# Side-chain substitutions in a minibinder against a bacterial HIT domain-containing protein

The starting design is a 78-residue minibinder modelled against a bacterial HIT domain-containing protein. All structures and binding outcomes described here come from computation, and none has been measured.

Target sequence: MRRLWAPWRLEWIKESSQGVKDCFLCDMLNDSPENERENLLLYRGEAAFLVMNRYPYTNGHLMVAPKRHLRDMMQLDAKEWAEIGLLTQVGLEALKNTISPQGFNLGWNLGRLSGAGLEDHLHQHIVPRWDGDTNFMPVVGQTRVISQDLWECYDLVKKEIDSLRIPSEPGGA

Starting binder sequence: MQIQLSIRNAEDLEARAKLLRAKLEELAEGSNDVEVYMEYIYDDDDDDDDDDDGSGLDVQINAYSDAAVRRFFEIMAR

Co-folded model of the target and the binder:
């Protein structure tokens, strides 16, 4: 039997007791634009947004979420799905162009079993991967990756996202 | 590039899995740039258990092109 590996499930389980009280995603959406960097917010669309995970499994761990506070992917409307897909592509492209991962895991934590701190607000994980990162091998060939901190990664990825042409509507160029 | 999804849904799991399976079969039909694997995680009759590790659906999508990723979201958006 082939087992799917979702490392973010373990991290979110640890966070459940801290995040159950508040919705961090809603809080960062309602916060002042001046706090964008402190909140690790990368892009705000019309129906969805892209943010860097403060507690990453690997460097550059991103999340895409609807602006509406929803628990279940079946509640997403077509505009939300389309924009989540668009922002996923934006995140993948920005990571490819900045930290050069060899692949990605996309994941959803659904229901009470999926995520402790953010179980009430649906989100998709984008986790960059390198060969042997279950053994943490990707950092061996690049000293810069070993020393990278969260805000350095944010600044790098944010700069790349700002340089991309992101359509305001699905299908735009 | 491989893209792996892990989806757990404890409510109405069978109905949701059926709907998702239909969409994922459409994604994979006639295509060489995507492979889809679905596995039902079943918890038979354990109503005394406070354990959160209940029934679910594991989905893995091996997407070998950016176009396959875009098609996934287009199909899900319908």
């Amino acid at each position: 039997m082939r087992r799917l590996w979702a490392p973010w499930r373990l991290e979110w389980i640890k966070e459940s007791s801290q995040g159950v009280k508040d919705c961090f995603l809603c809080d960062m959406l309602n916060d002042s634009p001046e706090n964008e960097r402190e909140n690790l917010l990368l892009y705000r669309g019309e129906a969805a947004f892209l943010v860097m995970n403060r507690y990453p499994y690997t460097n550059g761990h991103l999340m895409v979420a609807p602006k509406r506070h929803l628990r279940d992917m079946m509640q997403l409307d077509a505009k939300e799905w389309a924009e989540i897909g668009l922002l996923t592509q934006v995140g993948l492209e920005a990571l490819k162009n900045t930290i050069s991962p060899q692949g990605f895991n996309l994941g959803w934590n659904l229901g009470r079993l999926s995520g402790a701190g953010l179980e009430d607000h649906l989100h998709q994980h984008i986790v960059p991967r390198w060969d042997g990162d279950t053994n943490f091998m990707p950092v061996v060939g690049q000293t810069r990756v070993i020393s990278q901190d969260l805000w350095e990664c944010y600044d790098l990825v944010k700069k790349e996202i700002d340089s991309l042409r992101i359509p305001s509507e699905p299908g735009g160029a | 590039m491989q893209i792996q999804l892990s989806i757990r849904n404890a409510e109405d799991l069978e109905a949701r899995a059926k709907l998702l399976r239909a969409k994922l079969e459409e994604l994979a039909e006639g295509s060489n740039d995507v492979e889809v694997y679905m596995e039902y995680i079943y918890d038979d009759d354990d109503d005394d258990d406070d354990d959160d590790d209940g029934s679910g659906l594991d989905v893995q999508i091996n997407a070998y092109s950016d176009a396959a990723v875009r098609r996934f979201f287009e199909i899900m958006a319908r």

The binder's first strand runs alongside a target strand. Binder Q4 and S6 form backbone hydrogen bonds with target L106 and W108, while binder M1, I3, L5 and I7 rest against target F104, L106, W108 and L110, respectively. On the binder's first helix, R16 forms a salt bridge with target D72 and L19 meets target M74. Its second helix places F73, M76 and A77 against target W81.

Each candidate is compared with the baseline, the best design up to that point. Substitutions are always in the binder, and target residues are identified as such.

## 1. D58N+A77W

D58N+A77W is predicted to be severely damaging. D58, on the third strand, only grazes target R9, whereas A77 sits against target W81. The candidate has no reliable pose. Tryptophan may be too large for the space alanine occupies, although the two substitutions cannot be separated.

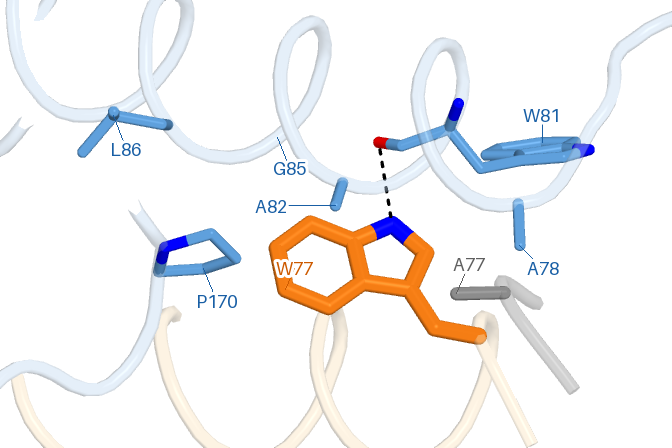
A77W near target A78, W81, A82 and G85, with the old side chain in gray, the new one in orange and target residues in blue. Dashes in these pictures mark polar contacts in a single prediction; the description keeps to bonds found in a majority of the models.

## 2. V59A+A77E

With V59A+A77E, predicted affinity falls steeply. V59, on the third strand, makes no consistent target contact, and the candidate cannot be placed with confidence. Glutamate brings bulk and charge beside target W81, while shortening V59 could weaken the binder's own packing.

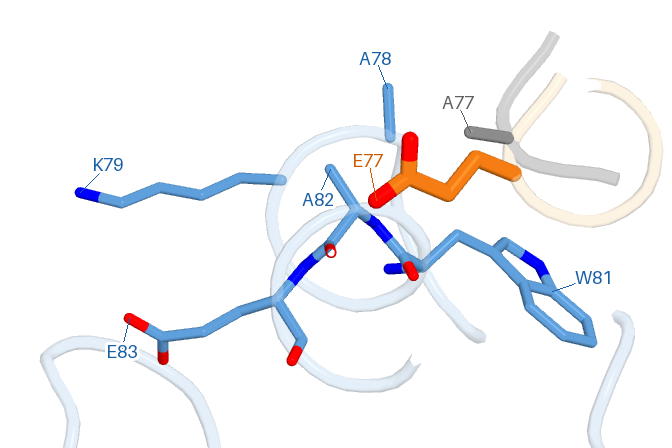
A77E laid onto the earlier pose, near target A78, K79, W81 and A82.

## 3. S6T+R16E

S6T+R16E is predicted to be tolerated, and the baseline stays. T6 keeps the backbone hydrogen bonding to target W108 and extends it to target L110. E16 loses the salt bridge to target D72, as expected for a charge reversal. Either that bridge matters little or the added strand pairing offsets it.

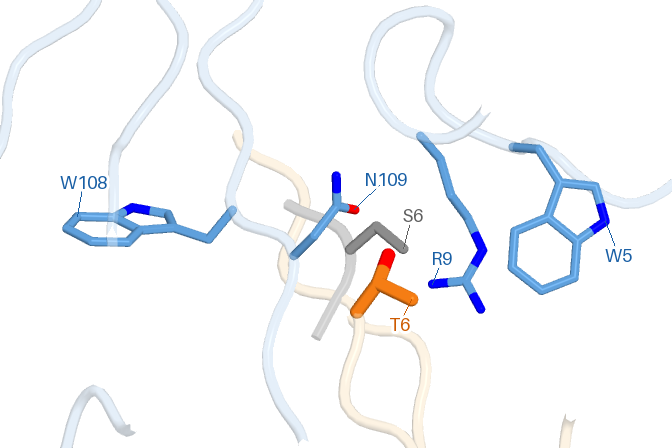
S6T near target W5, R9, W108 and N109, with the old binder laid onto the new pose.

## 4. L5W+F73N

The calculation strongly disfavors L5W+F73N. In the baseline, L5 lies against target W108, and F73 fits among target W81, G85, T88 and Q124. No dependable pose remains. Tryptophan may crowd the strand interface, and the small, polar asparagine is unlikely to replace a phenyl ring's packing.

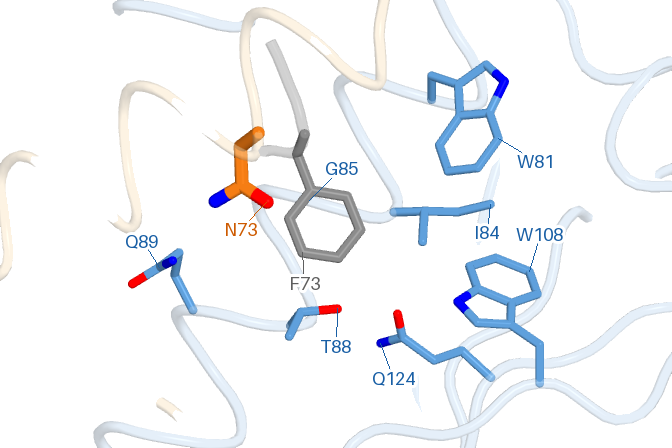
F73N laid onto the earlier pose, near target W81, G85, T88 and Q124.

## 5. N9Y+L19E

Predicted affinity rises with N9Y+L19E, which becomes the baseline. N9, in the loop after the first strand, has no lasting target contact, whereas Y9 just reaches target R112. E19 still lies against target M74, presumably through the hydrocarbon part of its side chain. These small contact changes do not clearly explain the gain.

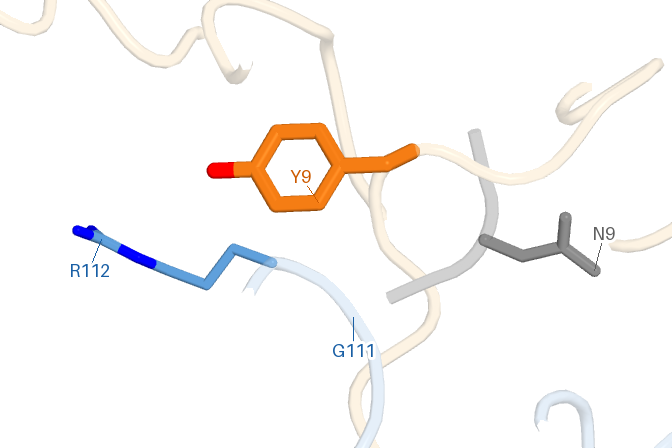
N9Y near target G111 and R112, with the old binder laid onto the new pose.

## 6. Q2R+D66A

Q2R+D66A is disfavored by the calculation. Q2 pairs through its backbone with target F104 and L106 and also hydrogen-bonds to target N105; in a shifted pose, R2 keeps only the link to F104. On the second helix, A66 gives up the salt bridge to target K96 and merely brushes target Q89. Either loss of polar contact could contribute.

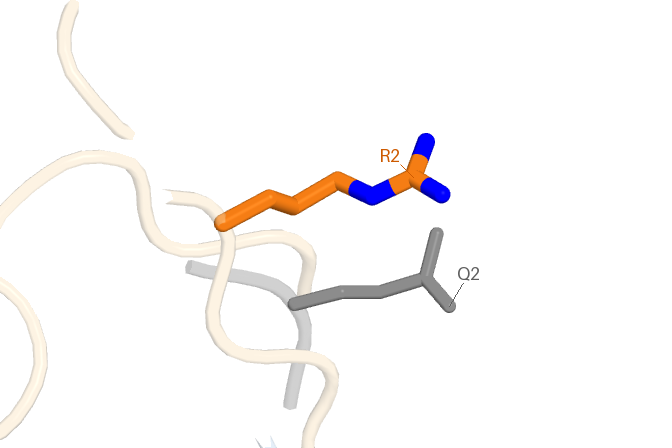
Q2R, with the old binder laid onto the new pose and no target residue close enough to be drawn.

## 7. Q2H+A77H

For Q2H+A77H, the predicted damage is large. The substitutions alter both the start of the paired strand and the helix contact with target W81, and the model finds no convincing pose. Crowding at position 77 would fit the earlier tryptophan and glutamate results, but H2 may share the responsibility.

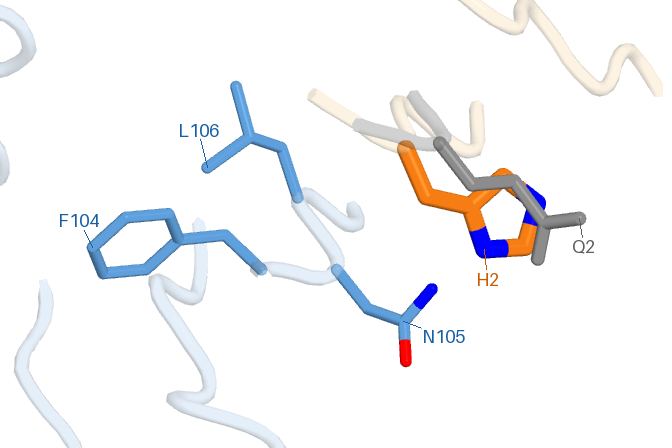
Q2H laid onto the earlier pose, near target F104, N105 and L106.

## 8. Q4F+L5I

Q4F+L5I is predicted to be advantageous and is carried forward. F4 preserves the backbone bonds to target L106 and W108 and adds packing against target W5 and N105. I5 retains target W108 and also reaches target M73. As the pose shifts, binder M76 gains a backbone hydrogen bond to target W81, while binder Q2 loses its bond to target N105.

Neighboring strand residues point in opposite directions, so the pair plausibly improves packing on both faces. Isoleucine's branched side chain also suits strand geometry.

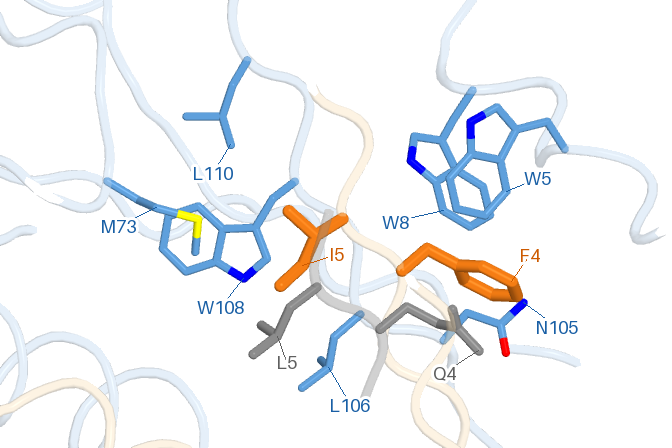
Q4F+L5I near target W5, M73, N105, L106 and W108.

## 9. L20Y+K23E

Predicted affinity drops sharply with L20Y+K23E, both on the first helix. L20 lightly touches target M74, and Y20 makes only glancing contact with target M73 and M74. E23 loses the packing that K23 makes against target M74, and the pose moves. Lysine's longer hydrocarbon chain may suit methionine better, or tyrosine may displace the helix.

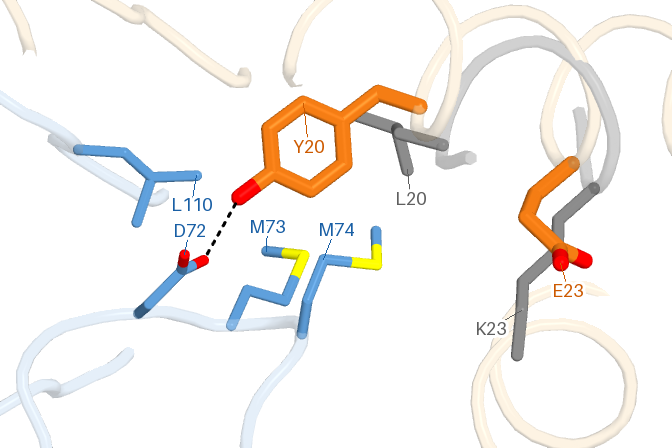
L20Y+K23E near target D72, M73, M74 and L110.

## 10. S6N+A10M

The calculation favors S6N+A10M, making it the new baseline. N6 maintains backbone pairing with target W108 and L110 but loses the contact S6 makes with target W5. In the loop, A10 barely reaches target R112, whereas M10 settles against target L110 and G111.

The pose adjusts, bringing binder Y9 against target R112 and ending a like-charge approach between binder R8 and target R9. Added hydrophobic contact and reduced repulsion are both plausible contributors.

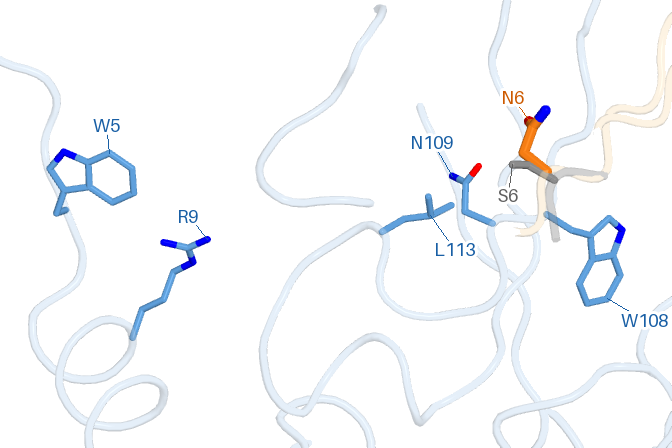
S6N near target W5, R9, W108 and N109.

## 11. F4M+F73I

F4M+F73I is predicted to be highly damaging. Baseline F4 covers target N105, and F73 contacts target W81, G85, T88, L106 and Q124. The candidate's placement is unreliable. Both replacements are hydrophobic, which suggests that ring size or shape matters at one or both positions.

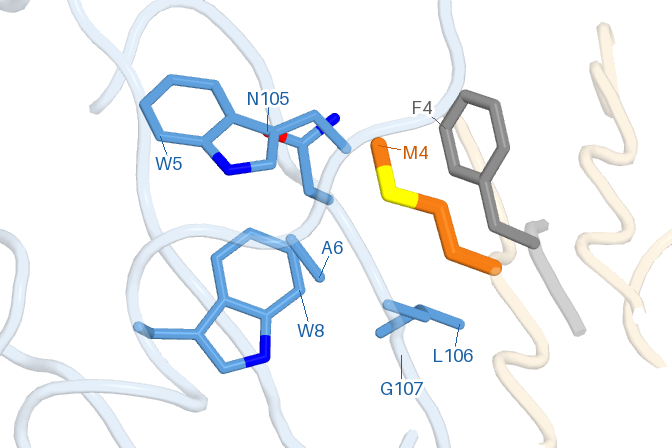
F4M near target W5, N105, L106 and G107.

## 12. Y9Q+V69T

Y9Q+V69T leaves predicted affinity essentially unchanged and is not adopted. Q9 keeps the contact with target R112 and adds target L113. On the second helix, V69 skims target Q89 and L106, and the similarly shaped T69 skims only L106. Position 9 apparently does not need an aromatic ring in this setting.

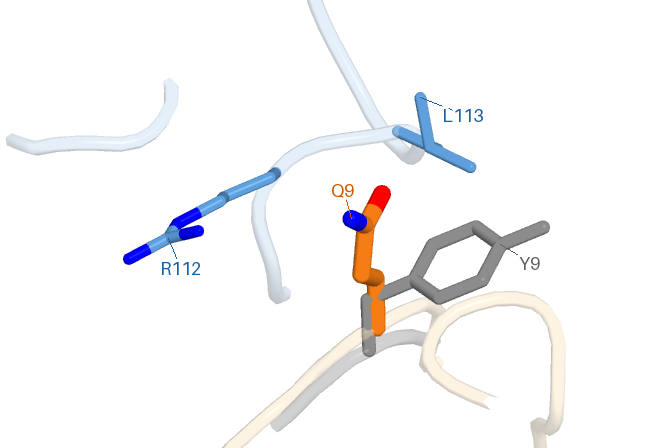
Y9Q near target R112 and L113.

## 13. I5F+Y9W

I5F+Y9W is strongly disfavored by the calculation. F5 touches target M73 and W108, as I5 does, while W9 trades target R112 for L113. Elsewhere, binder L20 gains packing against target M74, but binder F73 loses target L106 and Q124. A larger residue at position 5 may pry the helix from its site, consistent with the L5W candidate, though W9 could also contribute.

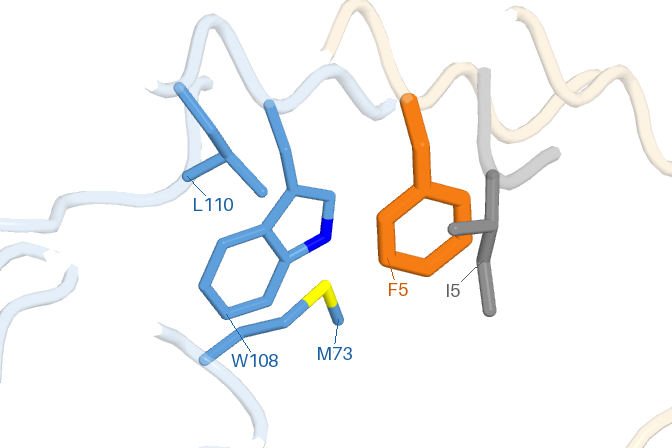
I5F near target M73, W108 and L110.

## 14. Q2E+F4Y

The model tolerates Q2E+F4Y, with no clear gain over the baseline, which is retained. E2 keeps the backbone bond to target L106. Y4 reproduces the packing of F4 on target N105 and its backbone bonds to target L106 and W108. The site appears to accommodate a hydroxyl on the ring and a negative charge at position 2.

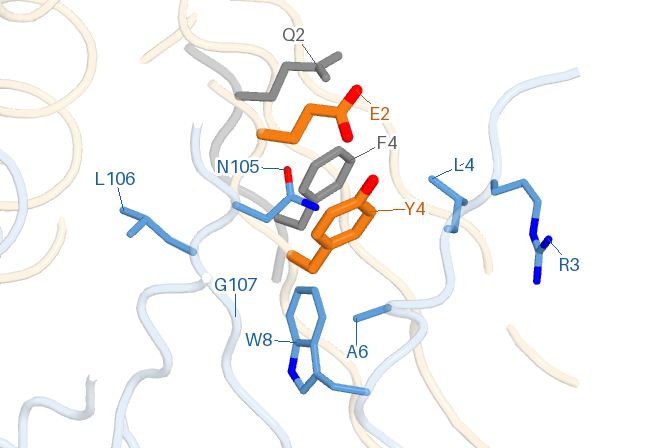
Q2E+F4Y near target R3, L4, W8, N105 and L106.

## 15. E19D+F73E

Predicted affinity falls far below the baseline with E19D+F73E, and no trustworthy pose emerges. Aspartate shortens the side chain that rests on target M74. Glutamate replaces the ring between target W81 and L106 with a carboxylate, which is probably costly to bury among largely nonpolar groups.

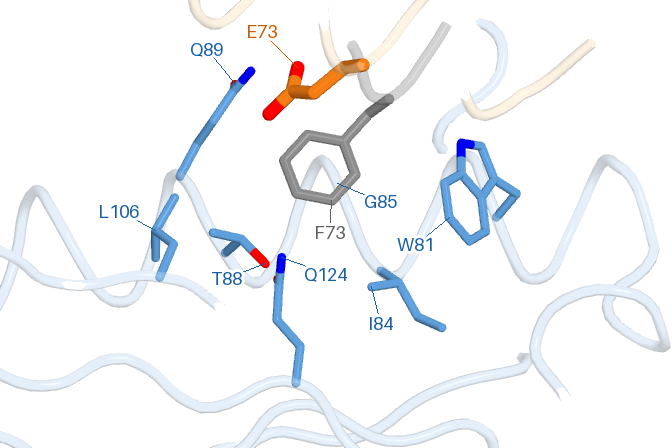
F73E near target W81, G85, T88, L106 and Q124.

## 16. I7V+M76V

I7V+M76V carries a large predicted penalty. V7 still meets target L110 and V76 still meets target W81, but the backbone hydrogen bond to W81 disappears. Binder R8, K23 and F73 lose packing against target L113, M74 and L106, respectively. Regained polar contacts from binder Q2 and D66 do not compensate. The smaller side chains may underfill the interface, and valine is also a poorer helix former than methionine.

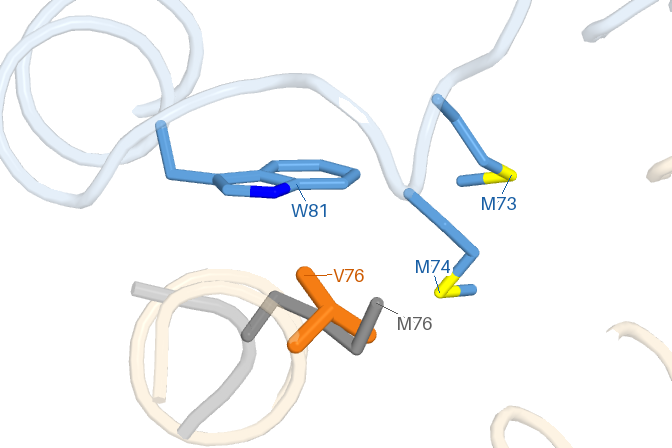
M76V near target M73, M74 and W81.

## 17. F73Q+A77M

The calculation disfavors F73Q+A77M by a wide margin. Q73 loses the close fit of F73 and only grazes target G85, T88 and Q89. M77 contacts target W81 and A82, and the shifted pose gives binder F4 more packing along the target strand. These additions apparently cannot offset the missing ring, and the bulk of M77 may itself move the helix.

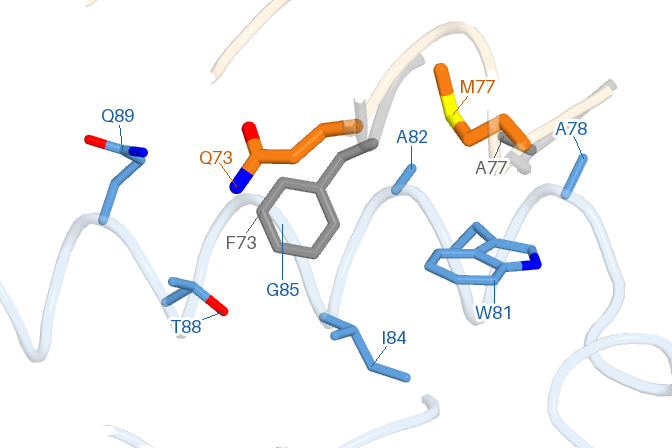
F73Q+A77M near target W81, A82, G85, T88 and Q89.

## The final design

The best design is candidate 10, carrying Q4F+L5I+S6N+N9Y+A10M+L19E. It has a confidently modelled interface and is predicted to bind far better than the starting design.

Final binder sequence: MQIFINIRYMEDLEARAKELRAKLEELAEGSNDVEVYMEYIYDDDDDDDDDDDGSGLDVQINAYSDAAVRRFFEIMAR

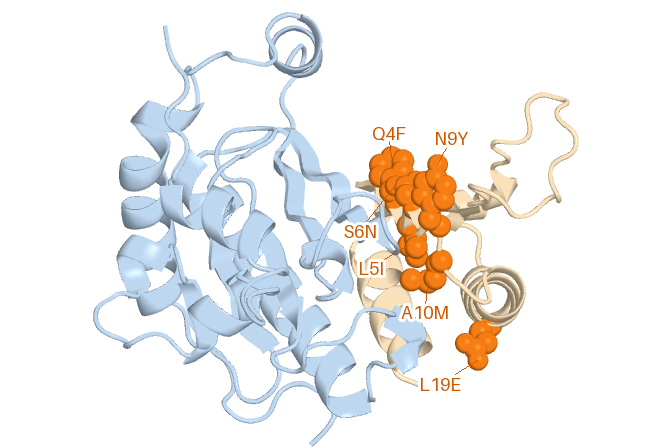
The whole final complex, with the target in pale blue, the binder in pale orange and side chains that differ from the start as orange spheres.

## What the predictions favor

The predictions favor a binder strand that pairs through its backbone with the target from L106 to R112, supported by hydrophobic side chains at binder positions 1, 3, 5 and 7. Isoleucine suits positions 5 and 7, and phenylalanine or tyrosine suits position 4, over target N105. In the following loop, the favored design places M10 against target L110 and G111, with either tyrosine or glutamine at position 9 reaching target R112.

On the helices, the calculation favors F73 in the site lined by target W81, G85, T88, L106 and Q124, with M76 and a small A77 against target W81. Long side chains at binder positions 19 and 23 cover target M74. The salt bridge from binder R16 appears more negotiable than this packing.

The changes to avoid are replacing F73, enlarging A77, placing an aromatic ring at position 5 and shortening I7 and M76 together. Every candidate with such a change is predicted to be much weaker. Because all substitutions come in pairs, these preferences for individual positions remain inferences.